Student: Which surface of the target does this antibody Fv cover?

Tutor: It lies across a largely helical face of a DUF3958 domain-containing protein from Enterococcus, where charged side chains surround a small hydrophobic patch. Every structure here is computed, and every binding outcome is inferred from those models rather than measured.

Student: Here are the sequences, numbered sequentially along each chain rather than by an antibody scheme.

Target: MEKKQHRQQELEEQYDEEVQRIRQQQKKLNEQFIHFRRETGRLVEKVMHFTKNDSWNNRRFYQVMEQNNRVIRQAKNHYMQQLEEKARELTKHHQEELEKFQE

Starting Fv: VH: QVQLQQSGPELEKPGASVKISCKASGYTFTLYAINWVKQSHGKSLEWIGLIYFKPGSASYNQKFRGKATLTVDKSSSTAYMDLLSLTSEDSAVYFCARTYLLDYEDYYWGSGTPVTVSS VL: DIELTQSPAIMSASPGEKVTMTCSASSSNAIIHWYQQKSGTSPKRWIYDTSDLDSGVPGRFSGSGSGNSYSLTISSVEAEDDATYYCQQDDRKPYTFGSGTKVEIK

In silico complex, binder last:
């Protein structure tokens, strides 16, 4: 009873630590994306402040900025999905380890 | 506070044109587009296009080119949509919606403008 | 154009039931958002970037998916969830919506 209880507690602590590491990576990735968006927004405001309205170059500038944001957003979401899959795999493995103690 | 105030209901005859408005307030416009979306009665949503207040250029869904024209008036912070050569198929609720230039994180919708085309 | 196919078109559920609706995209790796629309109102963004709940959205809602297949799940429906749910992509212009899934709560 006591030895199984200590080992089970150890497994829970290891699991919590690994999941927390993944959540911290997700948080950092999101912070990096927010920073990218802020810096990009500042650039757009500067360009539009110093350029004439209605120019063909301003339309191209908006198109490029939209495309760049799409590429970065897709990359962020892809990495977020990979991290979430890692968390699912950790949970599955943790559940399998706990089942060994029930037998 | 972000607000998108749309003009009131329209009743028109086939062949007419209508201009509906979306007055934007409560934010700095440079980083945001105004989108227009059609919802036919009992049907899904269709994206018509978007426009930025600066430079005032629009992007259109090809399906709506020649039907819809998007413009802006920066001095009144108002976006407009003109619908041309109305038919009964143009009867719908038309929404304006604000989106952030770089993604759609700040999707804010107007209350909608019903347009009815009756013979 | 990226086509979004929603299924089912209509579903009924009793309070407390788990419901799942799907959105199939004609192009892989689309970024999918979900909107809730109650009768007589504007659509309201509900889930963005596949799985992120918008502000004020109850925790019983979840979104998942990748590639061509996405889903919205309500773990235990409540009467206030009676609405039509639309998926939407903004990955490529023209932006497109699914045809909607009407959820009716008995």
């Amino acid at each position: 009873m006591e030895k199984k209880q200590h080992r089970q507690q150890e497994l829970e602590e290891q699991y919590d630590e690994e999941v927390q590491r993944i959540r911290q990576q997700q948080k950092k990735l999101n912070e990096q994306f927010i920073h990218f968006r802020r810096e990009t927004g500042r650039l757009v405001e500067k360009v539009m402040h110093f350029t004439k309205n209605d120019s063909w170059n301003n339309r191209r500038f908006y198109q490029v900025m939209e495309q760049n944001n799409r590429v970065i957003r897709q990359a962020k979401n892809h990495y977020m999905q990979q991290l979430e899959e890692k968390a699912r795999e950790l949970t599955k493995h943790h559940q399998e380890e706990l089942e060994k103690f029930q037998e | 506070q972000v607000q998108l105030q749309q003009s009131g209901p329209e009743l028109e005859k086939p062949g007419a044109s209508v201009k509906i408005s979306c007055k934007a307030s409560g934010y700095t416009f440079t980083l945001y587009a105004i989108n227009w979306v059609k919802q036919s009665h009992g049907k899904s949503l269709e994206w018509i296009g978007l426009i930025y207040f600066k430079p005032g250029s629009a992007s259109y869904n090809q399906k709506f080119r020649g039907k819809a024209t998007l413009t802006v008036d920066k001095s009144s912070s108002t976006a407009y949509m003109d619908l041309l050569s109305l038919t009964s198929e143009d009867s719908a609720v038309y929404f304006c919606a604000r989106t952030y230039l770089l993604d759609y994180e700040d999707y804010y919708w107007g209350s909608g403008t019903p347009v009815t085309v009756s013979s | 154009d990226i086509e979004l196919t929603q299924s089912p078109a209509i579903m009924s559920a009793s309070p407390g039931e788990k419901v799942t609706m799907t959105c199939s995209a004609s192009s892989s790796n689309a970024i999918i958002h979900w909107y809730q629309q109650k009768s007589g109102t504007s659509p309201k963004r509900w889930i963005y970037d596949t799985s992120d709940l918008d502000s004020g959205v109850p925790g019983r809602f979840s979104g998942s998916g990748s590639g061509n297949s996405y889903s919205l799940t309500i773990s235990s429906v409540e009467a206030e969830d009676d609405a039509t749910y639309y998926c939407q992509q903004d990955d490529r212009k023209p932006y497109t919506f699914g045809s909607g899934t009407k959820v009716e709560i008995k």

The first trial is VL D91S. What happens?

Tutor: Predicted binding is about the same. In CDR-L3, VL D91 hydrogen-bonds to target Q74 and, through its backbone, to target R70. Serine keeps the backbone bond and loses the one to Q74, which suggests the acidic side chain adds little at this stage. The starting design remains the running best.

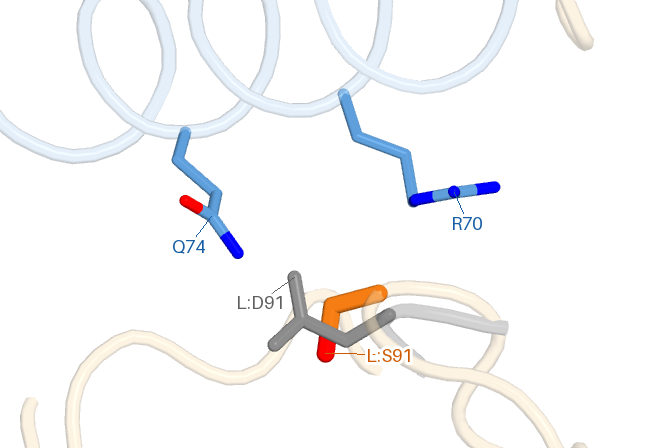
VL D91S beside target R70 and Q74, with the old side chain in gray, the new one in orange and target residues in blue. In every panel, a dashed line is a polar contact in that particular model; the text follows the consensus of the predictions, so the two can differ.

Student: What about VH T30A, in CDR-H1?

Tutor: It is a better predicted binder and becomes the running best. Threonine rests against target E45 and M48, with a backbone hydrogen bond to target Y62. Alanine keeps the M48 and Y62 contacts, and its backbone now bonds to E45. Nearby, VH F29 meets E45 and VH L31 trades packing for a backbone bond to it, although CDR-H3 loses some packing. The smaller side chain may let the loop's backbone settle against the helix.

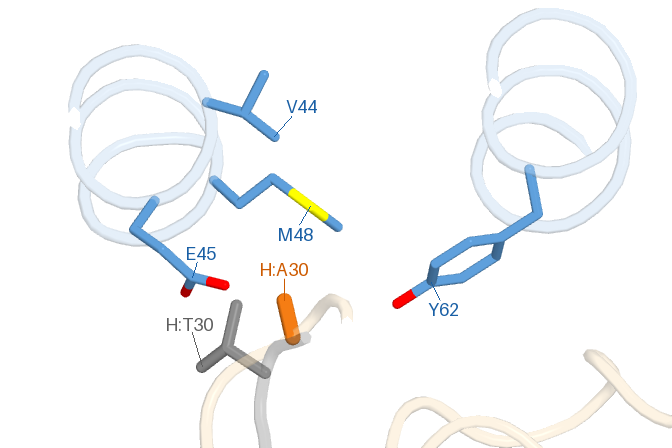
VH T30A with target V44, E45, M48 and Y62.

Student: How does VH A33S+S57V fare?

Tutor: The pair is predicted to bind more tightly, and both mutations are carried forward. VH position 33, in CDR-H1, has no steady contact with the target as either residue. In CDR-H2, VH S57 touches target Y62, whereas valine reaches target N58 and R59 as well. A branched nonpolar side chain plausibly fills that surface better, but neither mutation is tried alone, so the credit cannot be divided.

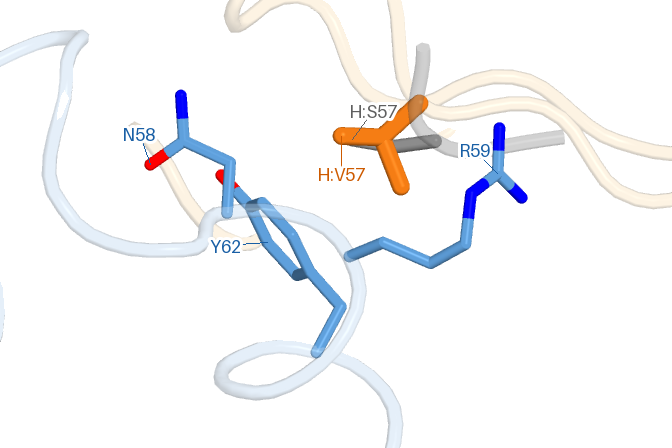
VH S57V with target N58, R59 and Y62.

Student: And VH D103Y, in CDR-H3?

Tutor: The predicted effect is neutral, so the running best stays. In that design, VH D103 lies against target R38 and forms a salt bridge with it. Tyrosine gives up the charge pair, but lies along target R37 and R38 and hydrogen-bonds to the R38 backbone. One set of interactions seems to substitute for the other.

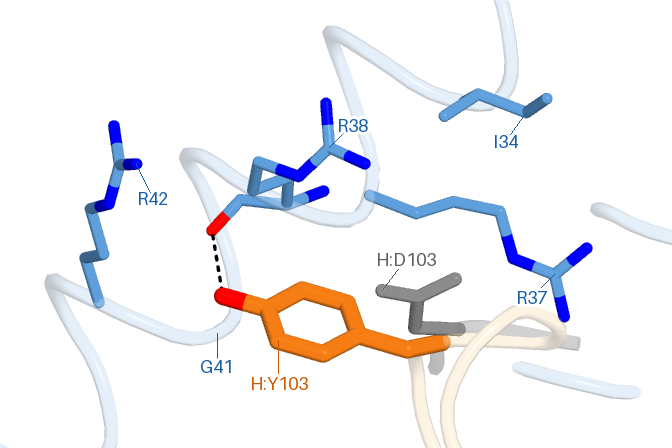
VH D103Y with target I34, R37, R38, G41 and R42.

Student: What does VH Y104H do next door?

Tutor: It leaves predicted binding essentially unchanged and is not kept. The tyrosine leans on target R37 and R73 and hydrogen-bonds to both, while the shorter histidine only grazes R37. Meanwhile, VH Y100 gains contact with target E45, and the VH L101 backbone bonds to R37. Those gains may offset the loss.

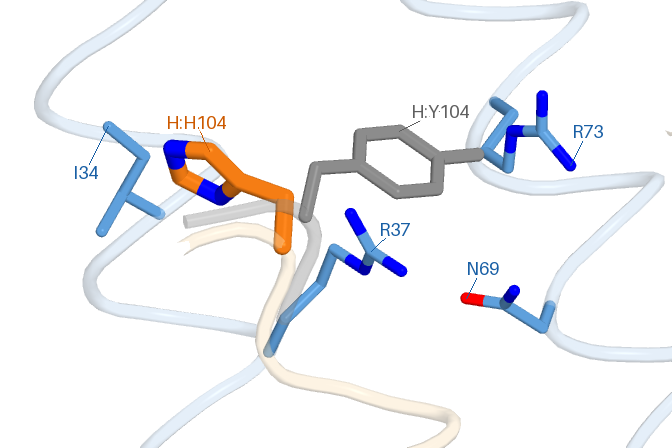
VH Y104H with target I34, R37, N69 and R73.

Student: What comes of VH P55F, in CDR-H2?

Tutor: It is expected to be a much weaker binder, so the running best is unchanged. Proline hardly reaches target N58, whereas phenylalanine contacts target M48, N58 and R59. However, VH A30 loses its contact with M48 and its backbone bond to target E45, and VH F29 leaves E45 too. The bulky ring may win its place at the expense of CDR-H1.

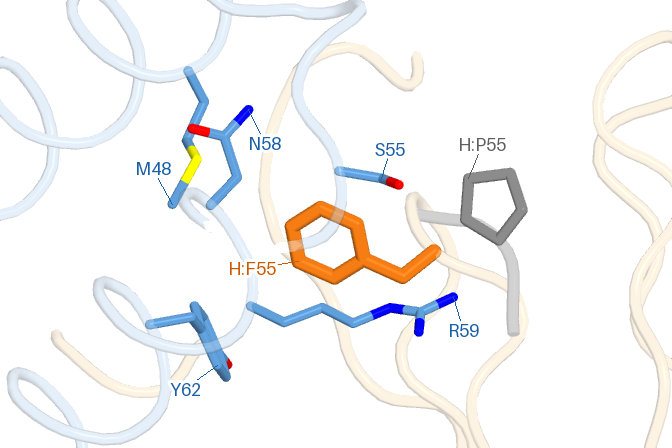
VH P55F with target M48, S55, N58, R59 and Y62.

Student: In the same loop, what about VH Y52I?

Tutor: The predicted effect is strongly negative, and the mutation is dropped. VH Y52 sits against target Y62 and E66 and hydrogen-bonds to E66. Isoleucine keeps only the Y62 contact, and CDR-H1 loses backbone bonds to target Y62 and E45. The likely difficulty is that isoleucine has neither the reach nor the hydroxyl to engage the glutamate.

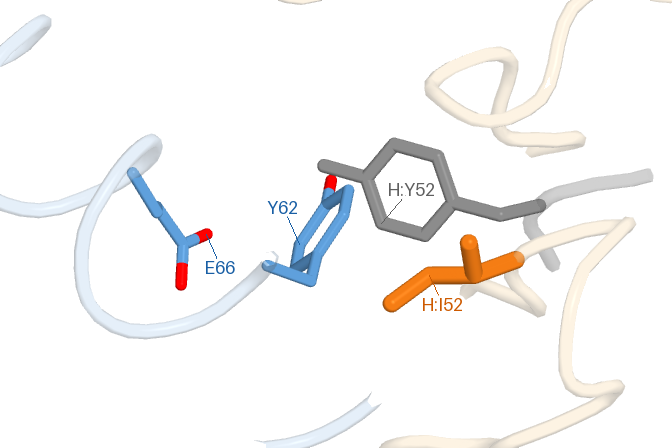
VH Y52I with target Y62 and E66.

Student: How about VL D52Y, in CDR-L2?

Tutor: That is a poorer predicted binder, so the aspartate stays. Its salt bridge with target K76 gives way to a tyrosine contact with target N77. The whole pose shifts, and VH L102 comes away from target R37 and T40. The charge pair may help hold the Fv in position, though the shift makes a single cause hard to assign.

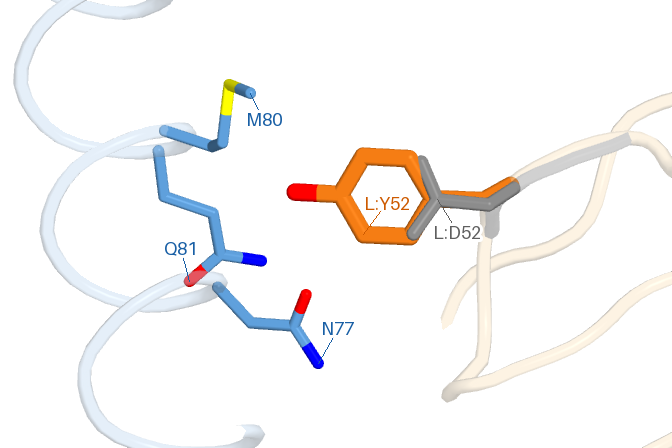
VL D52Y with target N77, M80 and Q81, the old binder laid onto the new pose.

Student: What happens with VH F29V+Y52F?

Tutor: It is predicted to bind far more weakly and is set aside. In the running best, VH F29 touches target E45 and VH Y52 bonds to target E66. The variant cannot be placed reliably on the target, so its contacts are unknown. Phenylalanine lacks the hydroxyl for the E66 bond, but shrinking VH F29 could also matter.

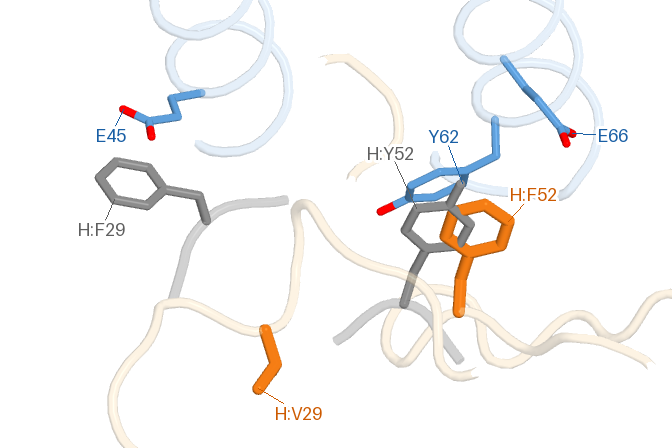
VH F29V+Y52F with target E45, Y62 and E66.

Student: And VH D103K + VL D49N?

Tutor: This is a much poorer predicted binder, and neither mutation is kept. Beforehand, VH D103 pairs with target R38, and VL D49, in CDR-L2, forms salt bridges with target R73 and K76. No dependable arrangement emerges for the variant. Removing both acids and adding a lysine probably suits this basic surface badly, but the trial does not separate the mutations.

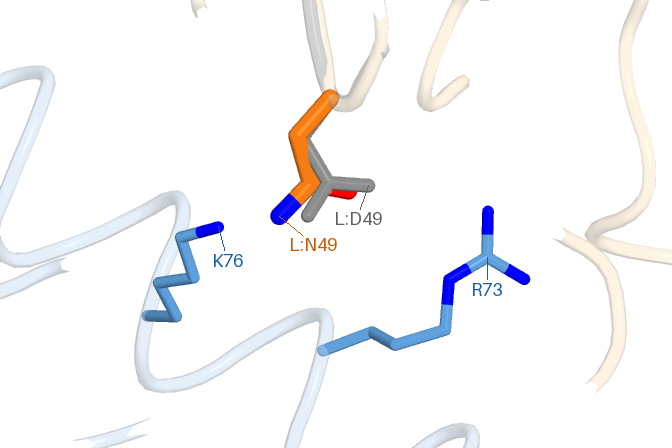
VL D49N with target R73 and K76, the variant laid onto the earlier design's pose.

Student: What does VH Y52L give?

Tutor: A far weaker binder is expected, so tyrosine stays. Like isoleucine, leucine touches target Y62 but loses both the packing and the hydrogen bond with target E66. Along the loop, VH V57 loses target N58 and Y62, and VH A58 loses its backbone bond to target R59. A nonpolar side chain alone appears insufficient here.

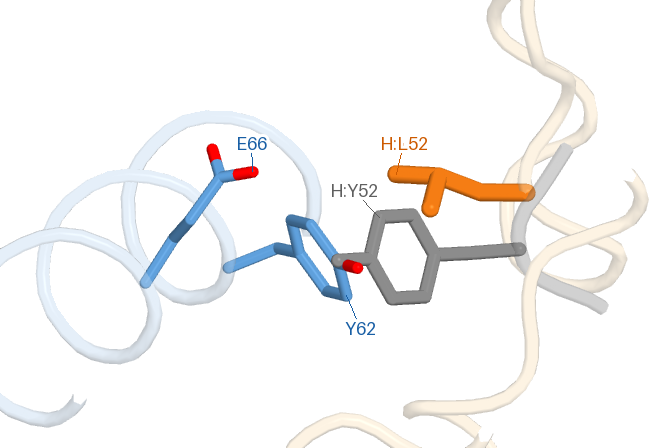
VH Y52L with target Y62 and E66.

Student: How does VH P55R turn out?

Tutor: The predicted effect is positive, making this the running best. Where proline only brushes target N58, arginine extends along target M48, N53, N58 and Y62 and hydrogen-bonds to the M48 backbone. VH L31 also gains target F61 and M65, though VH L101 loses a backbone bond to target N69. Unlike phenylalanine, a flexible chain with a polar tip seems able to fill this space without dislodging CDR-H1.

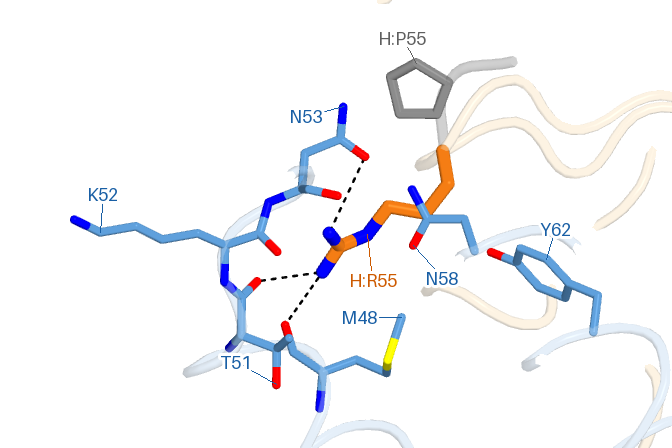
VH P55R with target M48, T51, K52, N53, N58 and Y62.

Student: What about VH D103S+Y104D?

Tutor: Predicted binding hardly moves, and the running best stands. Serine loses the salt bridge to target R38 and only skims target R37. VH Y104 makes little contact with R37 in the running best, but aspartate in its place forms a salt bridge with it. The loop's charge pair moves from one arginine to its neighbour, apparently an even trade.

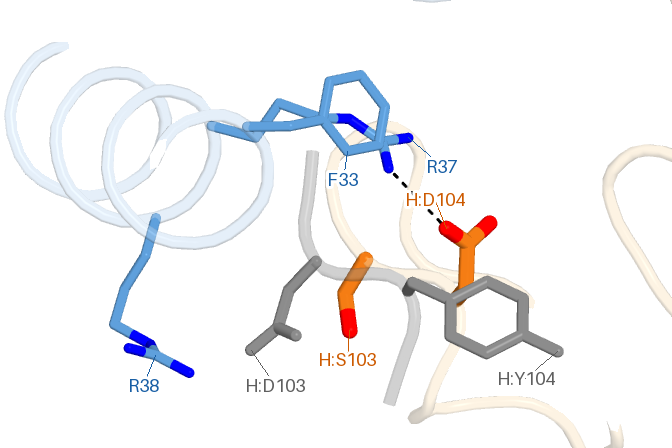
VH D103S+Y104D with target F33, R37 and R38.

Student: What is the effect of VH A30T+L101F?

Tutor: The pair is predicted to bind more weakly and is not adopted. Threonine adds contacts with target V44, F61 and Y62 and a further hydrogen bond to target E45. In CDR-H3, phenylalanine meets target M65, E66 and N69 just as leucine does. Elsewhere, VH L31 and Y100 lose their bonds to E45, and Y100 loses one to the backbone of target G41. That fits the earlier preference for alanine, but either mutation could be responsible.

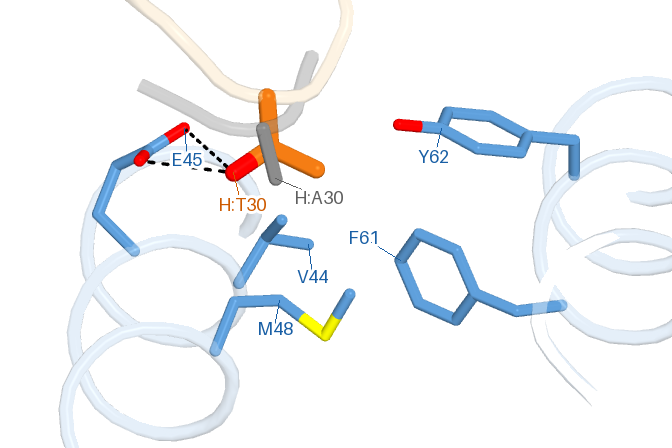
VH A30T with target V44, E45, M48, F61 and Y62.

Student: And VH R55Q?

Tutor: It is expected to bind about as well, so arginine is retained. Glutamine gives up target M48 and N53, keeps target N58 and Y62, and hydrogen-bonds to N58. This suggests that a flexible, hydrogen-bonding side chain matters more here than a positive charge.

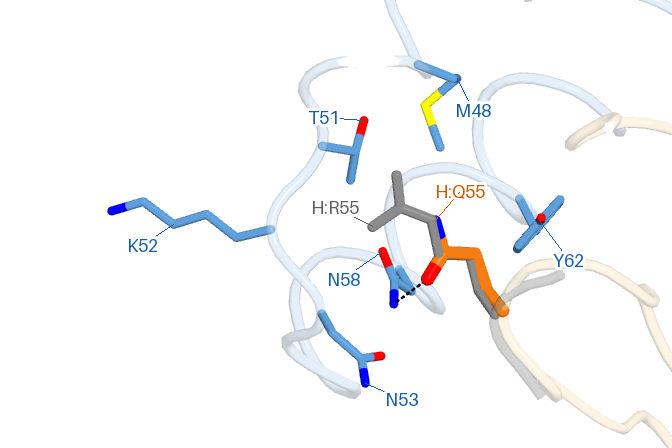
VH R55Q with target M48, T51, K52, N53, N58 and Y62.

Student: What happens with VH Y52R?

Tutor: It is a far poorer predicted binder and is not kept. Tyrosine spans target Y62 and E66, but the arginine variant has no trustworthy placement from which to read contacts. Although arginine could in principle pair with E66, the result suggests that this site favors tyrosine's ring and hydroxyl together.

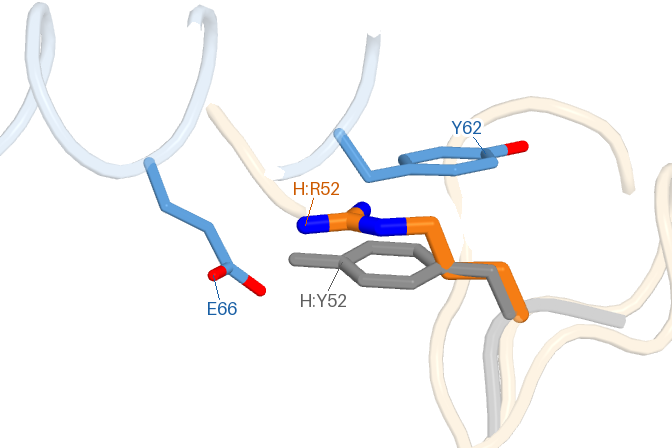
VH Y52R with target Y62 and E66, the variant laid onto the earlier design's pose.

Student: Which design is best overall?

Tutor: The one carrying VH T30A+A33S+P55R+S57V. It is a far better predicted binder than the start, and its interface is modelled with moderate confidence.

Final Fv: VH: QVQLQQSGPELEKPGASVKISCKASGYTFALYSINWVKQSHGKSLEWIGLIYFKRGVASYNQKFRGKATLTVDKSSSTAYMDLLSLTSEDSAVYFCARTYLLDYEDYYWGSGTPVTVSS VL: DIELTQSPAIMSASPGEKVTMTCSASSSNAIIHWYQQKSGTSPKRWIYDTSDLDSGVPGRFSGSGSGNSYSLTISSVEAEDDATYYCQQDDRKPYTFGSGTKVEIK

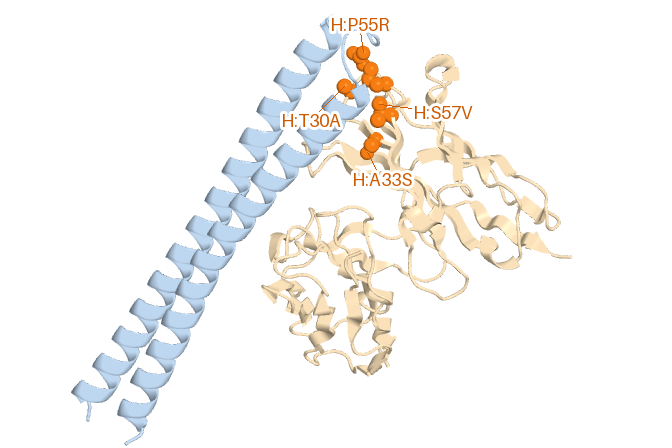
The whole final complex, with the target in pale blue, the binder in pale orange and the side chains that differ from the start as orange spheres.

Student: So what does this target want from a binder?

Tutor: Around target E45, M48, Y62 and E66, the predictions favor a close fit by CDR-H1 and CDR-H2. That means tyrosine at VH 52, a small residue at VH 30, and a flexible polar one such as arginine or glutamine at VH 55. Valine at VH 57 and serine at VH 33 are supported only as a pair.

They also favor acids facing target R73 and K76, with direct evidence for VL D52 and less certain evidence for VL D49. VH 103, VH 104 and VL 91 tolerate some change, with no predicted gain. The things to avoid are replacing VH Y52, putting a bulky ring at VH 55, and stripping negative charge from CDR-L2.